# Side-chain changes in a minibinder against Armadillo repeat containing 7

The starting design was a 63-residue minibinder that laid its second helix across several helices of eutherian Armadillo repeat containing 7, with support from its first helix. All structures were computed, and every statement about binding came from a prediction for the interface rather than a measurement.

Target sequence, possibly a single domain: MAQKPKVDPYVGRLGYLQALVSEFQETESQDAKEQVLANLANFAYDPSNYQYLRQLQVLDLFLDSLSEENETLVEFAIGGLCNLCADKANKEYILRAGGIPLIINCLSSPSEETVLSAVTTLMYLSPSGPGSHPELTALPVVQCMLRFSLSANTRLRNLAQIFLEDICSPSQVAEARSWGAHSALGIPLPK

Starting design: SKVEMFEAQYEELEEIYAELLEELKKADPKNKRKLMVRITHHESNMKFVMRQLEKAIEEEARQ

Structure prediction before any mutation:
């Protein structure tokens, strides 16, 4: 911690972050976009930067980047959101901005790190219990977590098991399990 | 430089990681799951920074 910060904490930090945001918006180079978004996501780990990142509207920049064709940008964006979403104000903003459906779409990513960050972010967005945001435990999401709970990737398997235990209700899990059995037989599940 | 920046970030993440692992050893079952989630994300952050460091080193070596 003695080496931090390398830039003046309140004047230089905001200016540095602003320059990163400007470069991301202006450059046509995908390599430059990746480097800049990576840096922004890393600064999001440190809560002392949250006020600067909010002032510069970086939450919107990450949310918009979840729809990018460039999978590297998607990974960096969901990683940044995961870093930011533990903060109450940031979490409330992400929820108001319609972030849940965007983050759920990231569960389909071929990148394991993107999926890990998406699962973690959804878990952080659901602290108040199952009724607040029903899309977090919609049937397709619970089914997805059941599949992830069988993953060869130990990290993904563990996160999915925790999601099923702490975020989902037993009846939601039971319903999702019954759909898996009936889908294998081609018969719609009764409820 | 990019290399120096990512090296410093990784060193900080390593220190935090060690602290998290010590907390995990002490955690009761109730808090263990929360720490496991946090540690998993921290590992993702560390992997991410290491990849950026390796890329930056490679870029410097080409110059």
């Amino acid at each position: 911690m003695a080496q931090k910060p390398k830039v003046d904490p309140y004047v230089g930090r905001l200016g540095y972050l602003q320059a990163l945001v400007s470069e991301f918006q202006e450059t046509e180079s995908q390599d430059a976009k990746e480097q800049v978004l990576a840096n922004l996501a890393n600064f999001a780990y440190d809560p002392s930067n949250y006020q600067y990142l909010r002032q510069l509207q970086v939450l919107d920049l990450f949310l918009d980047s979840l729809s990018e064709e460039n999978e590297t940008l998607v990974e960096f964006a969901i990683g940044g959101l995961c870093n930011l979403c533990a903060d109450k104000a940031n979490k409330e903003y992400i929820l108001r901005a319609g972030g849940i459906p965007l983050i759920i779409n990231c569960l389909s990513s071929p990148s394991e790190e993107t999926v890990l960050s998406a699962v973690t972010t959804l878990m952080y967005l659901s602290p108040s219990g199952p009724g607040s945001h029903p899309e977090l435990t919609a049937l397709p999401v619970v089914q997805c977590m059941l599949r992830f709970s069988l993953s060869a990737n130990t990290r993904l398997r563990n996160l999915a098991q925790i999601f099923l235990e702490d975020i989902c209700s037993p009846s939601q899990v039971a319903e999702a399990r019954s759909w898996g059995a009936h889908s294998a037989l081609g018969i719609p599940l009764p409820k | 430089s990019k290399v120096e920046m990512f090296e410093a970030q990784y060193e900080e993440l390593e220190e935090i990681y060690a602290e998290l692992l010590e907390e995990l050893k002490k955690a009761d079952p109730k808090n263990k799951r929360k720490l496991m989630v946090r540690i998993t994300h921290h590992e993702s952050n560390m992997k991410f920074v290491m990849r950026q460091l390796e890329k930056a080193i490679e870029e410097e070596a080409r110059q």

Along helix 2, binder Val37 sat in a hydrophobic patch formed by target Met123, Tyr124, Leu159 and Ile162. The middle of the interface was more polar: binder His41 and Asn45 hydrogen-bonded to target Asn83, while binder Glu43, Ser44 and Lys47 faced target Glu113 and Arg155. Farther along, binder Phe48 rested against target Ala38, Asn42 and Phe76. Helix 1 leaned on target Asn42 and Tyr45.

Each candidate was compared with the parent sequence, meaning the best design up to that point.

## S44R/Q52Y

S44R/Q52Y was predicted to impair binding severely. Binder Ser44 had hydrogen-bonded to target Glu113 and Arg155, and binder Gln52 had touched target Ala38. The candidate could not be placed reliably. A long, positive arginine may have crowded and repelled Arg155, although its effect could not be separated from the tyrosine's.

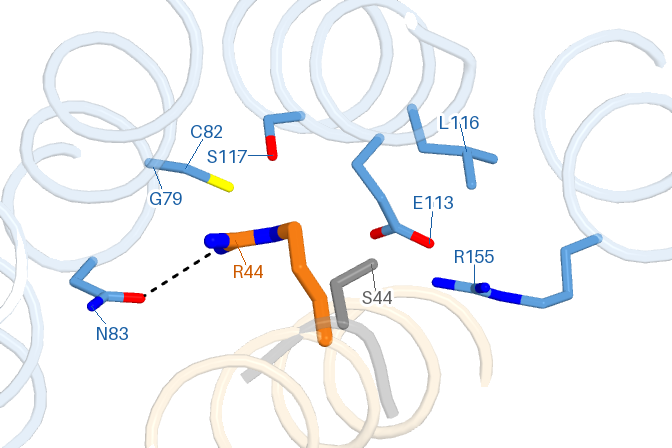
S44R near target Asn83, Glu113 and Arg155, with the old side chain gray, the new one orange and target residues blue. In every panel, a dashed line is a polar contact in that particular model; some don't hold up in repeat predictions, and the text doesn't count them.

## R33F/K47D

With R33F/K47D, predicted affinity fell sharply. Binder Arg33 and Lys47 had formed salt bridges with target Asp166 and Glu113, respectively, and no trustworthy arrangement emerged for their replacements. Pointing a negative aspartate toward Glu113 was one plausible cost.

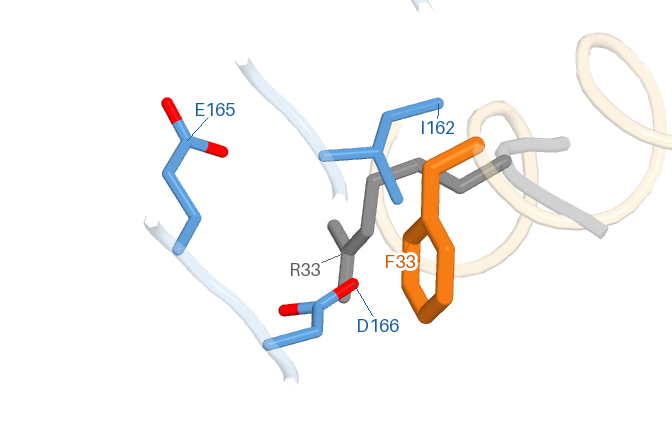
R33F beside target Ile162, Glu165 and Asp166.

## E43Q/N45T

The E43Q/N45T candidate was expected to be a weaker binder. Binder Thr45 kept the asparagine's hydrogen bond to target Asn83 and added contact with target Tyr45. Neutral Gln43, however, only grazed target Arg155, where binder Glu43 had made a salt bridge. Losing that charge pair seemed the likelier cause.

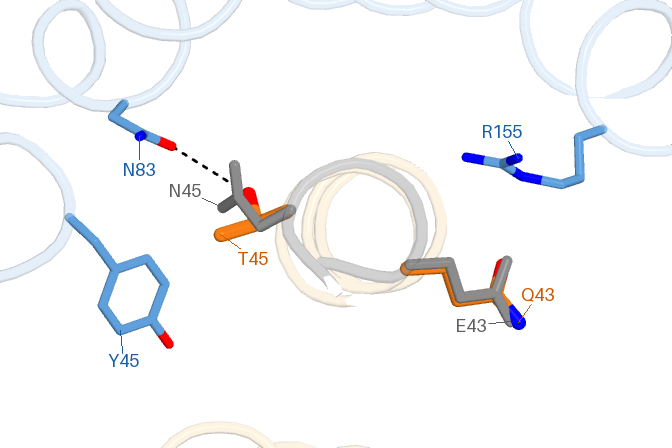
N45T and E43Q with target Tyr45, Asn83 and Arg155.

## M36I/T40W

M36I/T40W left predicted affinity about the same. Binder Ile36 lost the methionine's contact with target Asn158. Binder Trp40 retained the backbone hydrogen bond to target Arg155 and spread over target Asn158, Leu159 and Ile162. Helix 1 gained contacts, but the binder's Glu43 salt bridge was among those lost, so gains and losses may have cancelled. Neither change was kept.

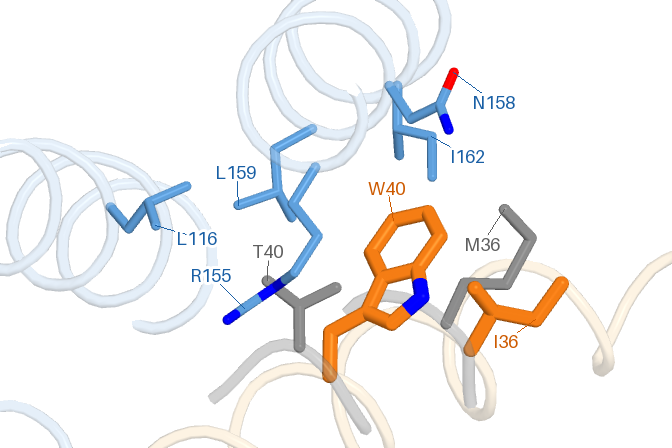
T40W and M36I among target Arg155, Asn158, Leu159 and Ile162.

## R33E/E43D

R33E/E43D was predicted to destabilize the complex greatly, and its placement was uncertain. Reversing the charge at binder position 33 probably turned attraction to target Asp166 into repulsion, with target Glu165 also nearby. The shorter binder Asp43 may also have struggled to reach target Arg155.

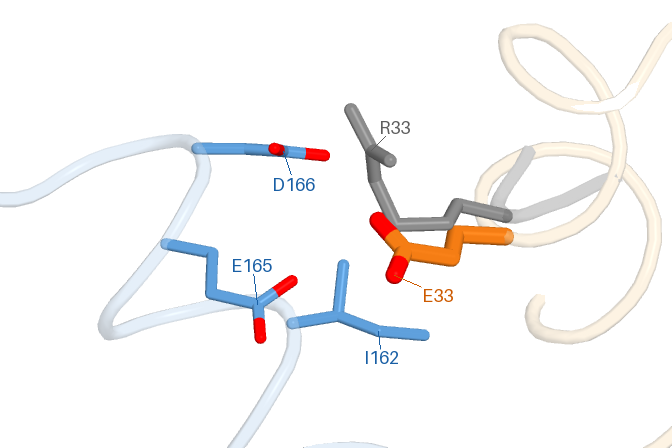
R33E, laid onto the parent's pose, near target Ile162, Glu165 and Asp166.

## H41L/N45Y

Predicted binding was essentially unchanged by H41L/N45Y. Both original binder residues had hydrogen-bonded to target Asn83. Leu41 instead lay against target Cys82 and Tyr124, while the new tyrosine bonded to target Asn42 and rested on target Tyr45. The bonds to Asn83 thus appeared replaceable, but the parent sequence was retained.

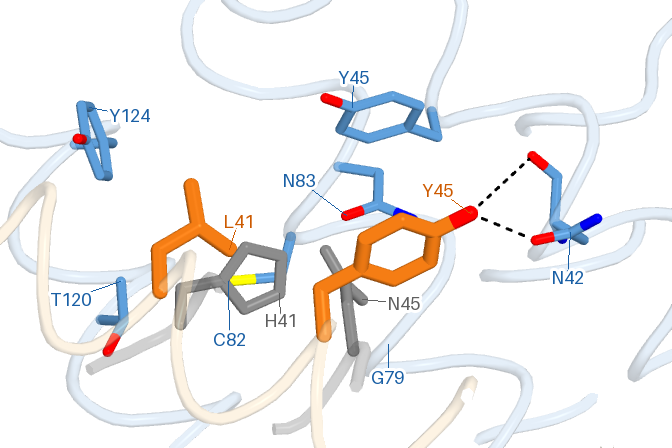
H41L and N45Y with target Asn42, Tyr45, Cys82, Asn83 and Tyr124.

## T40E/H41W

Predicted affinity dropped steeply for T40E/H41W. Binder Thr40 had lain against target Arg155 and Leu159, and binder His41 against target Cys82 and Thr120. A charge beside leucine or an oversized ring at position 41 could have been responsible, but no dependable model was available to distinguish them.

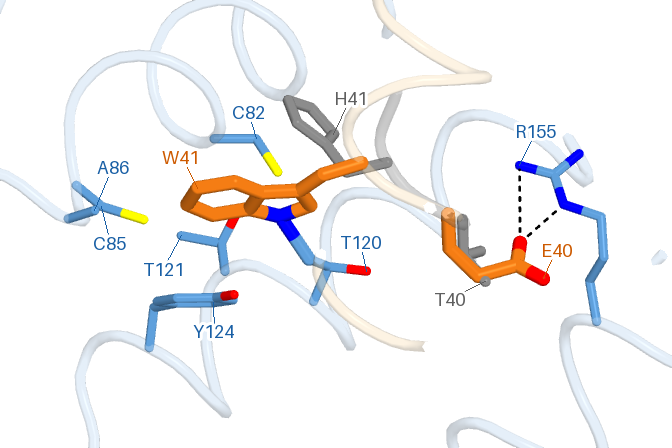
H41W and T40E near target Cys82, Thr120, Tyr124 and Arg155.

## R33Y/V37Y

R33Y/V37Y was expected to give a much weaker binder. The binder adopted a different pose, with Tyr33 on target Asn39 and Tyr37 around target Ala38, Ala41 and Phe76. Both positions had left their former site by target Ile162, suggesting that it could not accommodate the two large rings together.

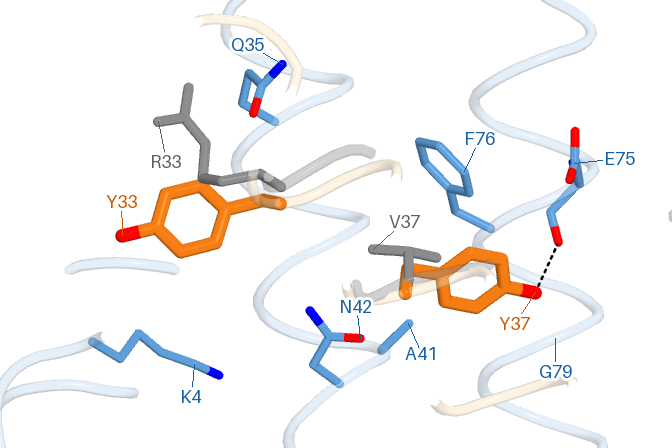
V37Y and R33Y, with the old binder laid onto the new pose, near target Ala41, Asn42, Glu75 and Phe76.

## A8Q/V37A

A8Q/V37A was predicted to impair binding heavily. Binder position 8, on helix 1, made little or no target contact in either form. Binder Ala37 scarcely reached target Met123 and Leu159, where valine had been well seated. An underfilled hydrophobic patch was the most plausible explanation.

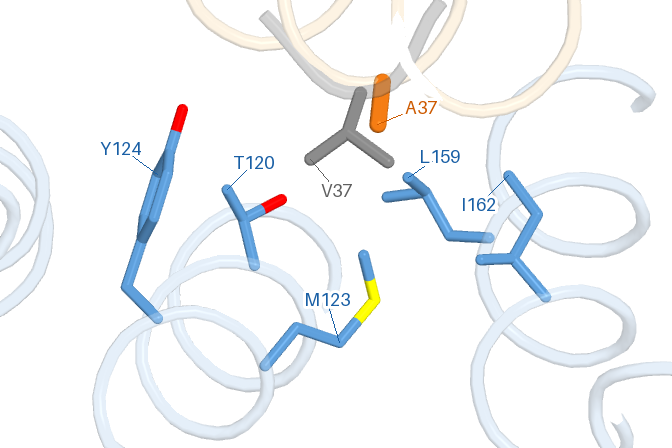
V37A facing target Met123, Tyr124, Leu159 and Ile162.

## H41L/S44E

A large fall in predicted affinity followed H41L/S44E, and no reliable pose was found. Binder Leu41 had been tolerated alongside N45Y, which cast more suspicion on Glu44. As with arginine earlier, a long charged side chain probably suited the serine's site poorly, since either charge would face a like charge in target Glu113 or Arg155.

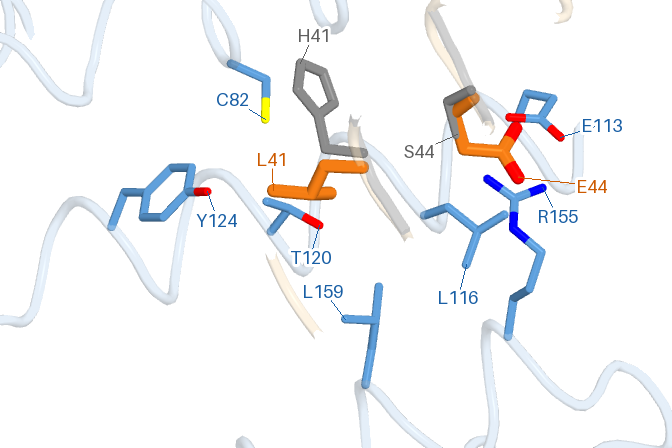
H41L and S44E, laid onto the parent's pose, with target Cys82, Glu113, Tyr124 and Arg155.

## V37M/T40W

V37M/T40W was predicted to destabilize the complex substantially. Binder Met37 touched target Met123 and Ile162 but lost the valine's contacts with target Tyr124 and Leu159. Binder Trp40 sat as it had in the neutral M36I/T40W candidate, again with loss of the Glu43 salt bridge. That comparison pointed to a poor fit for methionine, despite its hydrophobicity.

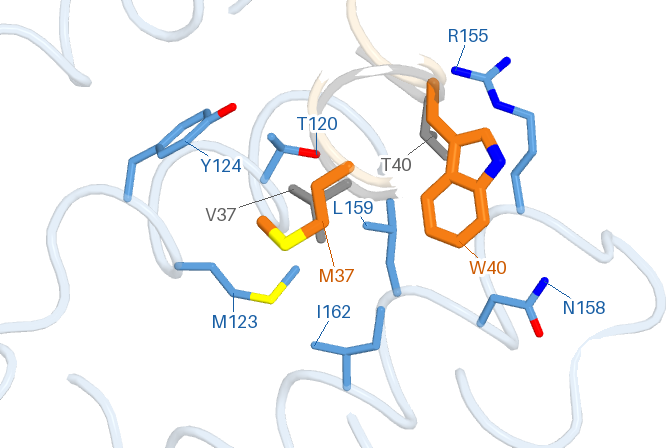
V37M and T40W among target Met123, Tyr124, Asn158, Leu159 and Ile162.

## K25E/F48L

K25E/F48L was predicted to improve binding. Binder position 25, on helix 1, had no lasting target contact before or after. Binder Leu48 kept the phenylalanine's packing against target Ala38, Asn42 and Phe76, and binder Gln52 gained a hydrogen bond to target Asn39. The smaller leucine may have let the helix settle, although neither change was tested alone. Both entered the parent sequence.

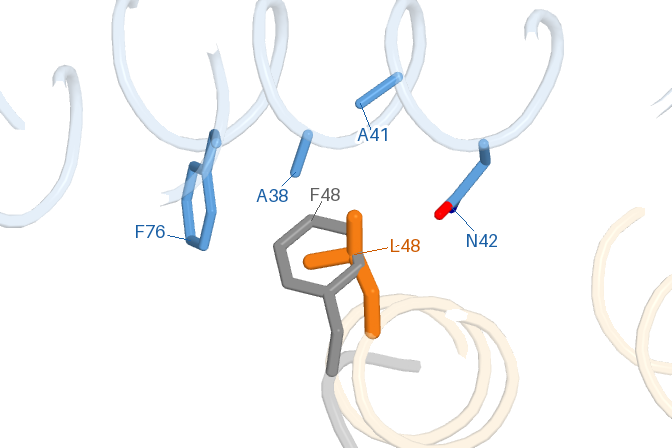
F48L against target Ala38, Ala41, Asn42 and Phe76.

## M36Q/L48Y

The M36Q/L48Y candidate was expected to bind far more weakly than the new parent sequence. Binder Gln36 left target Asn158 and merely brushed Ile162. Binder Tyr48 gave up target Ala38 and Asn42, reaching instead to target Glu75 and hydrogen-bonding to Ser117. The binder's Gln52 bond to target Asn39 also disappeared, consistent with the larger ring disturbing this end of the helix.

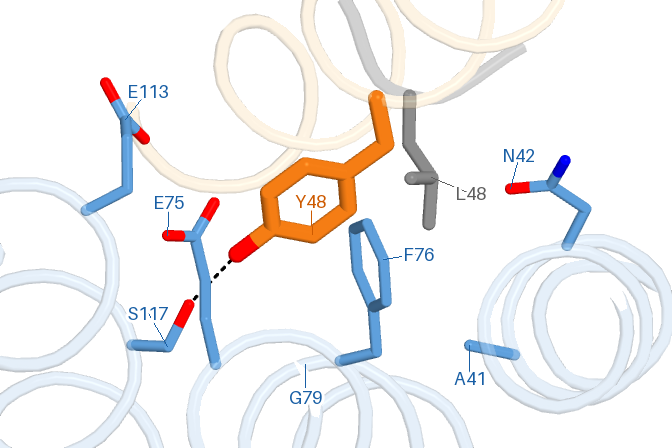
L48Y near target Asn42, Glu75, Phe76 and Ser117.

## T40K/N45A

Predicted affinity fell markedly with T40K/N45A, leaving the binder's position unresolved. Lysine at binder position 40 would have brought a positive charge beside target Arg155, and binder Ala45 could not supply the asparagine's hydrogen bond to target Asn83. Either might have contributed.

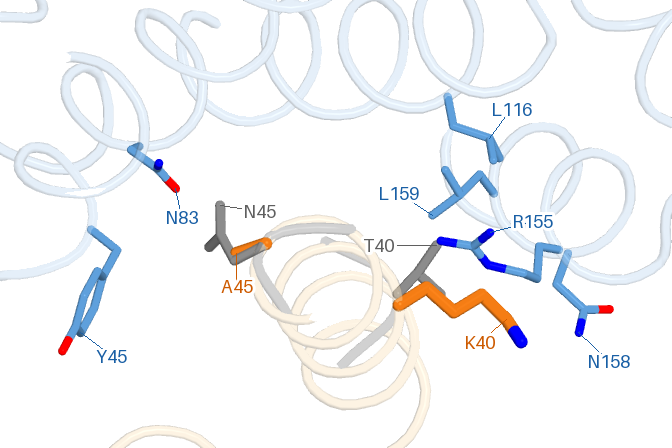
T40K and N45A, laid onto the parent's pose, with target Tyr45, Asn83, Arg155 and Leu159.

## M36W/V37L

M36W/V37L was predicted to weaken binding greatly. Binder Trp36 covered more of the target than methionine had, spanning Arg155 to Ile162. Binder Leu37, however, shifted toward target Thr120 and lost Met123, Leu159 and Ile162, while binder Gln52 released target Asn39. The broader tryptophan contact apparently could not compensate for displacement from the valine's seat.

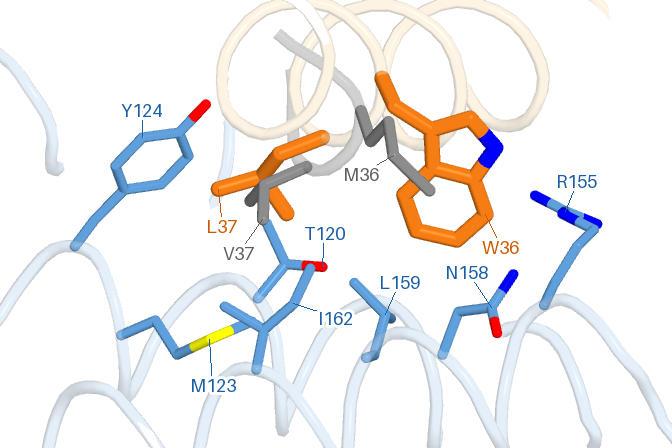
V37L and M36W with target Thr120, Met123, Tyr124, Asn158 and Ile162.

## F6M/R33L

With F6M/R33L, predicted affinity rose, and both changes were kept. On helix 1, binder Met6 only skimmed target Asn42, whereas phenylalanine had rested on target Asn39. Binder Leu33 still packed against target Ile162 but gave up the salt bridge to Asp166. Binder His41 gained contact with target Tyr45 and a hydrogen bond to target Tyr124. Leucine may have suited its nonpolar neighbor, but contacts at the changed positions did not by themselves explain the gain.

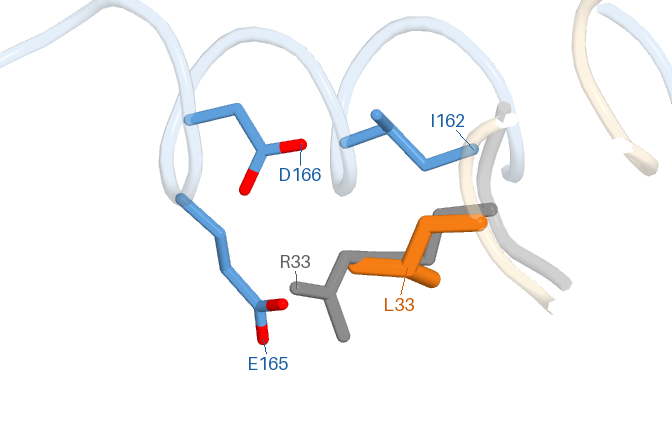
R33L beside target Ile162, Glu165 and Asp166.

## F6M/K25E/R33L/F48L

The best design overall carried these four changes and was expected to be a much stronger binder than the starting design. Its interface was modelled with confidence.

Final design: SKVEMMEAQYEELEEIYAELLEELEKADPKNKLKLMVRITHHESNMKLVMRQLEKAIEEEARQ

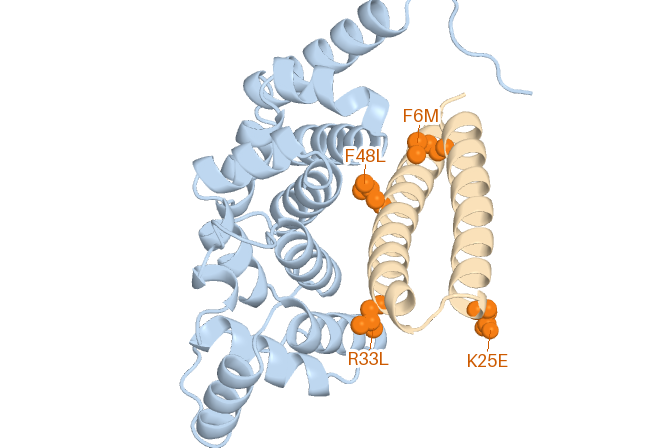
The final complex, with the target pale blue, the binder pale orange and side chains that differ from the start as orange spheres.

## What the predictions favored

Because changes came in pairs, preferences at single positions remained inferences. Helix 2 carried most of the interface, and the predictions favored hydrophobic side chains of modest size on either side of its polar center. Valine at binder position 37 appeared best matched to target Met123, Tyr124, Leu159 and Ile162, since candidates with alanine, leucine, methionine or tyrosine there all fared far worse. The favored sequences also had leucine at binder position 48, against target Ala38 and Phe76, and at position 33, where the salt bridge proved dispensable in the models.

In the center, the predictions favored small, uncharged Thr40 and Ser44 on the binder, with Glu43 facing target Arg155 and Lys47 beside target Glu113. Binder His41 and Asn45 supplied hydrogen bonds to target Asn83, although a leucine and tyrosine pair served about as well. Tryptophan at position 40 was tolerated in one pairing, without predicted benefit.

The predictions argued against resizing binder Val37, placing long charged residues at positions 40 or 44, or putting acids at 33 or 47 opposite acidic target residues. No candidate that introduced a large aromatic side chain was predicted to improve binding.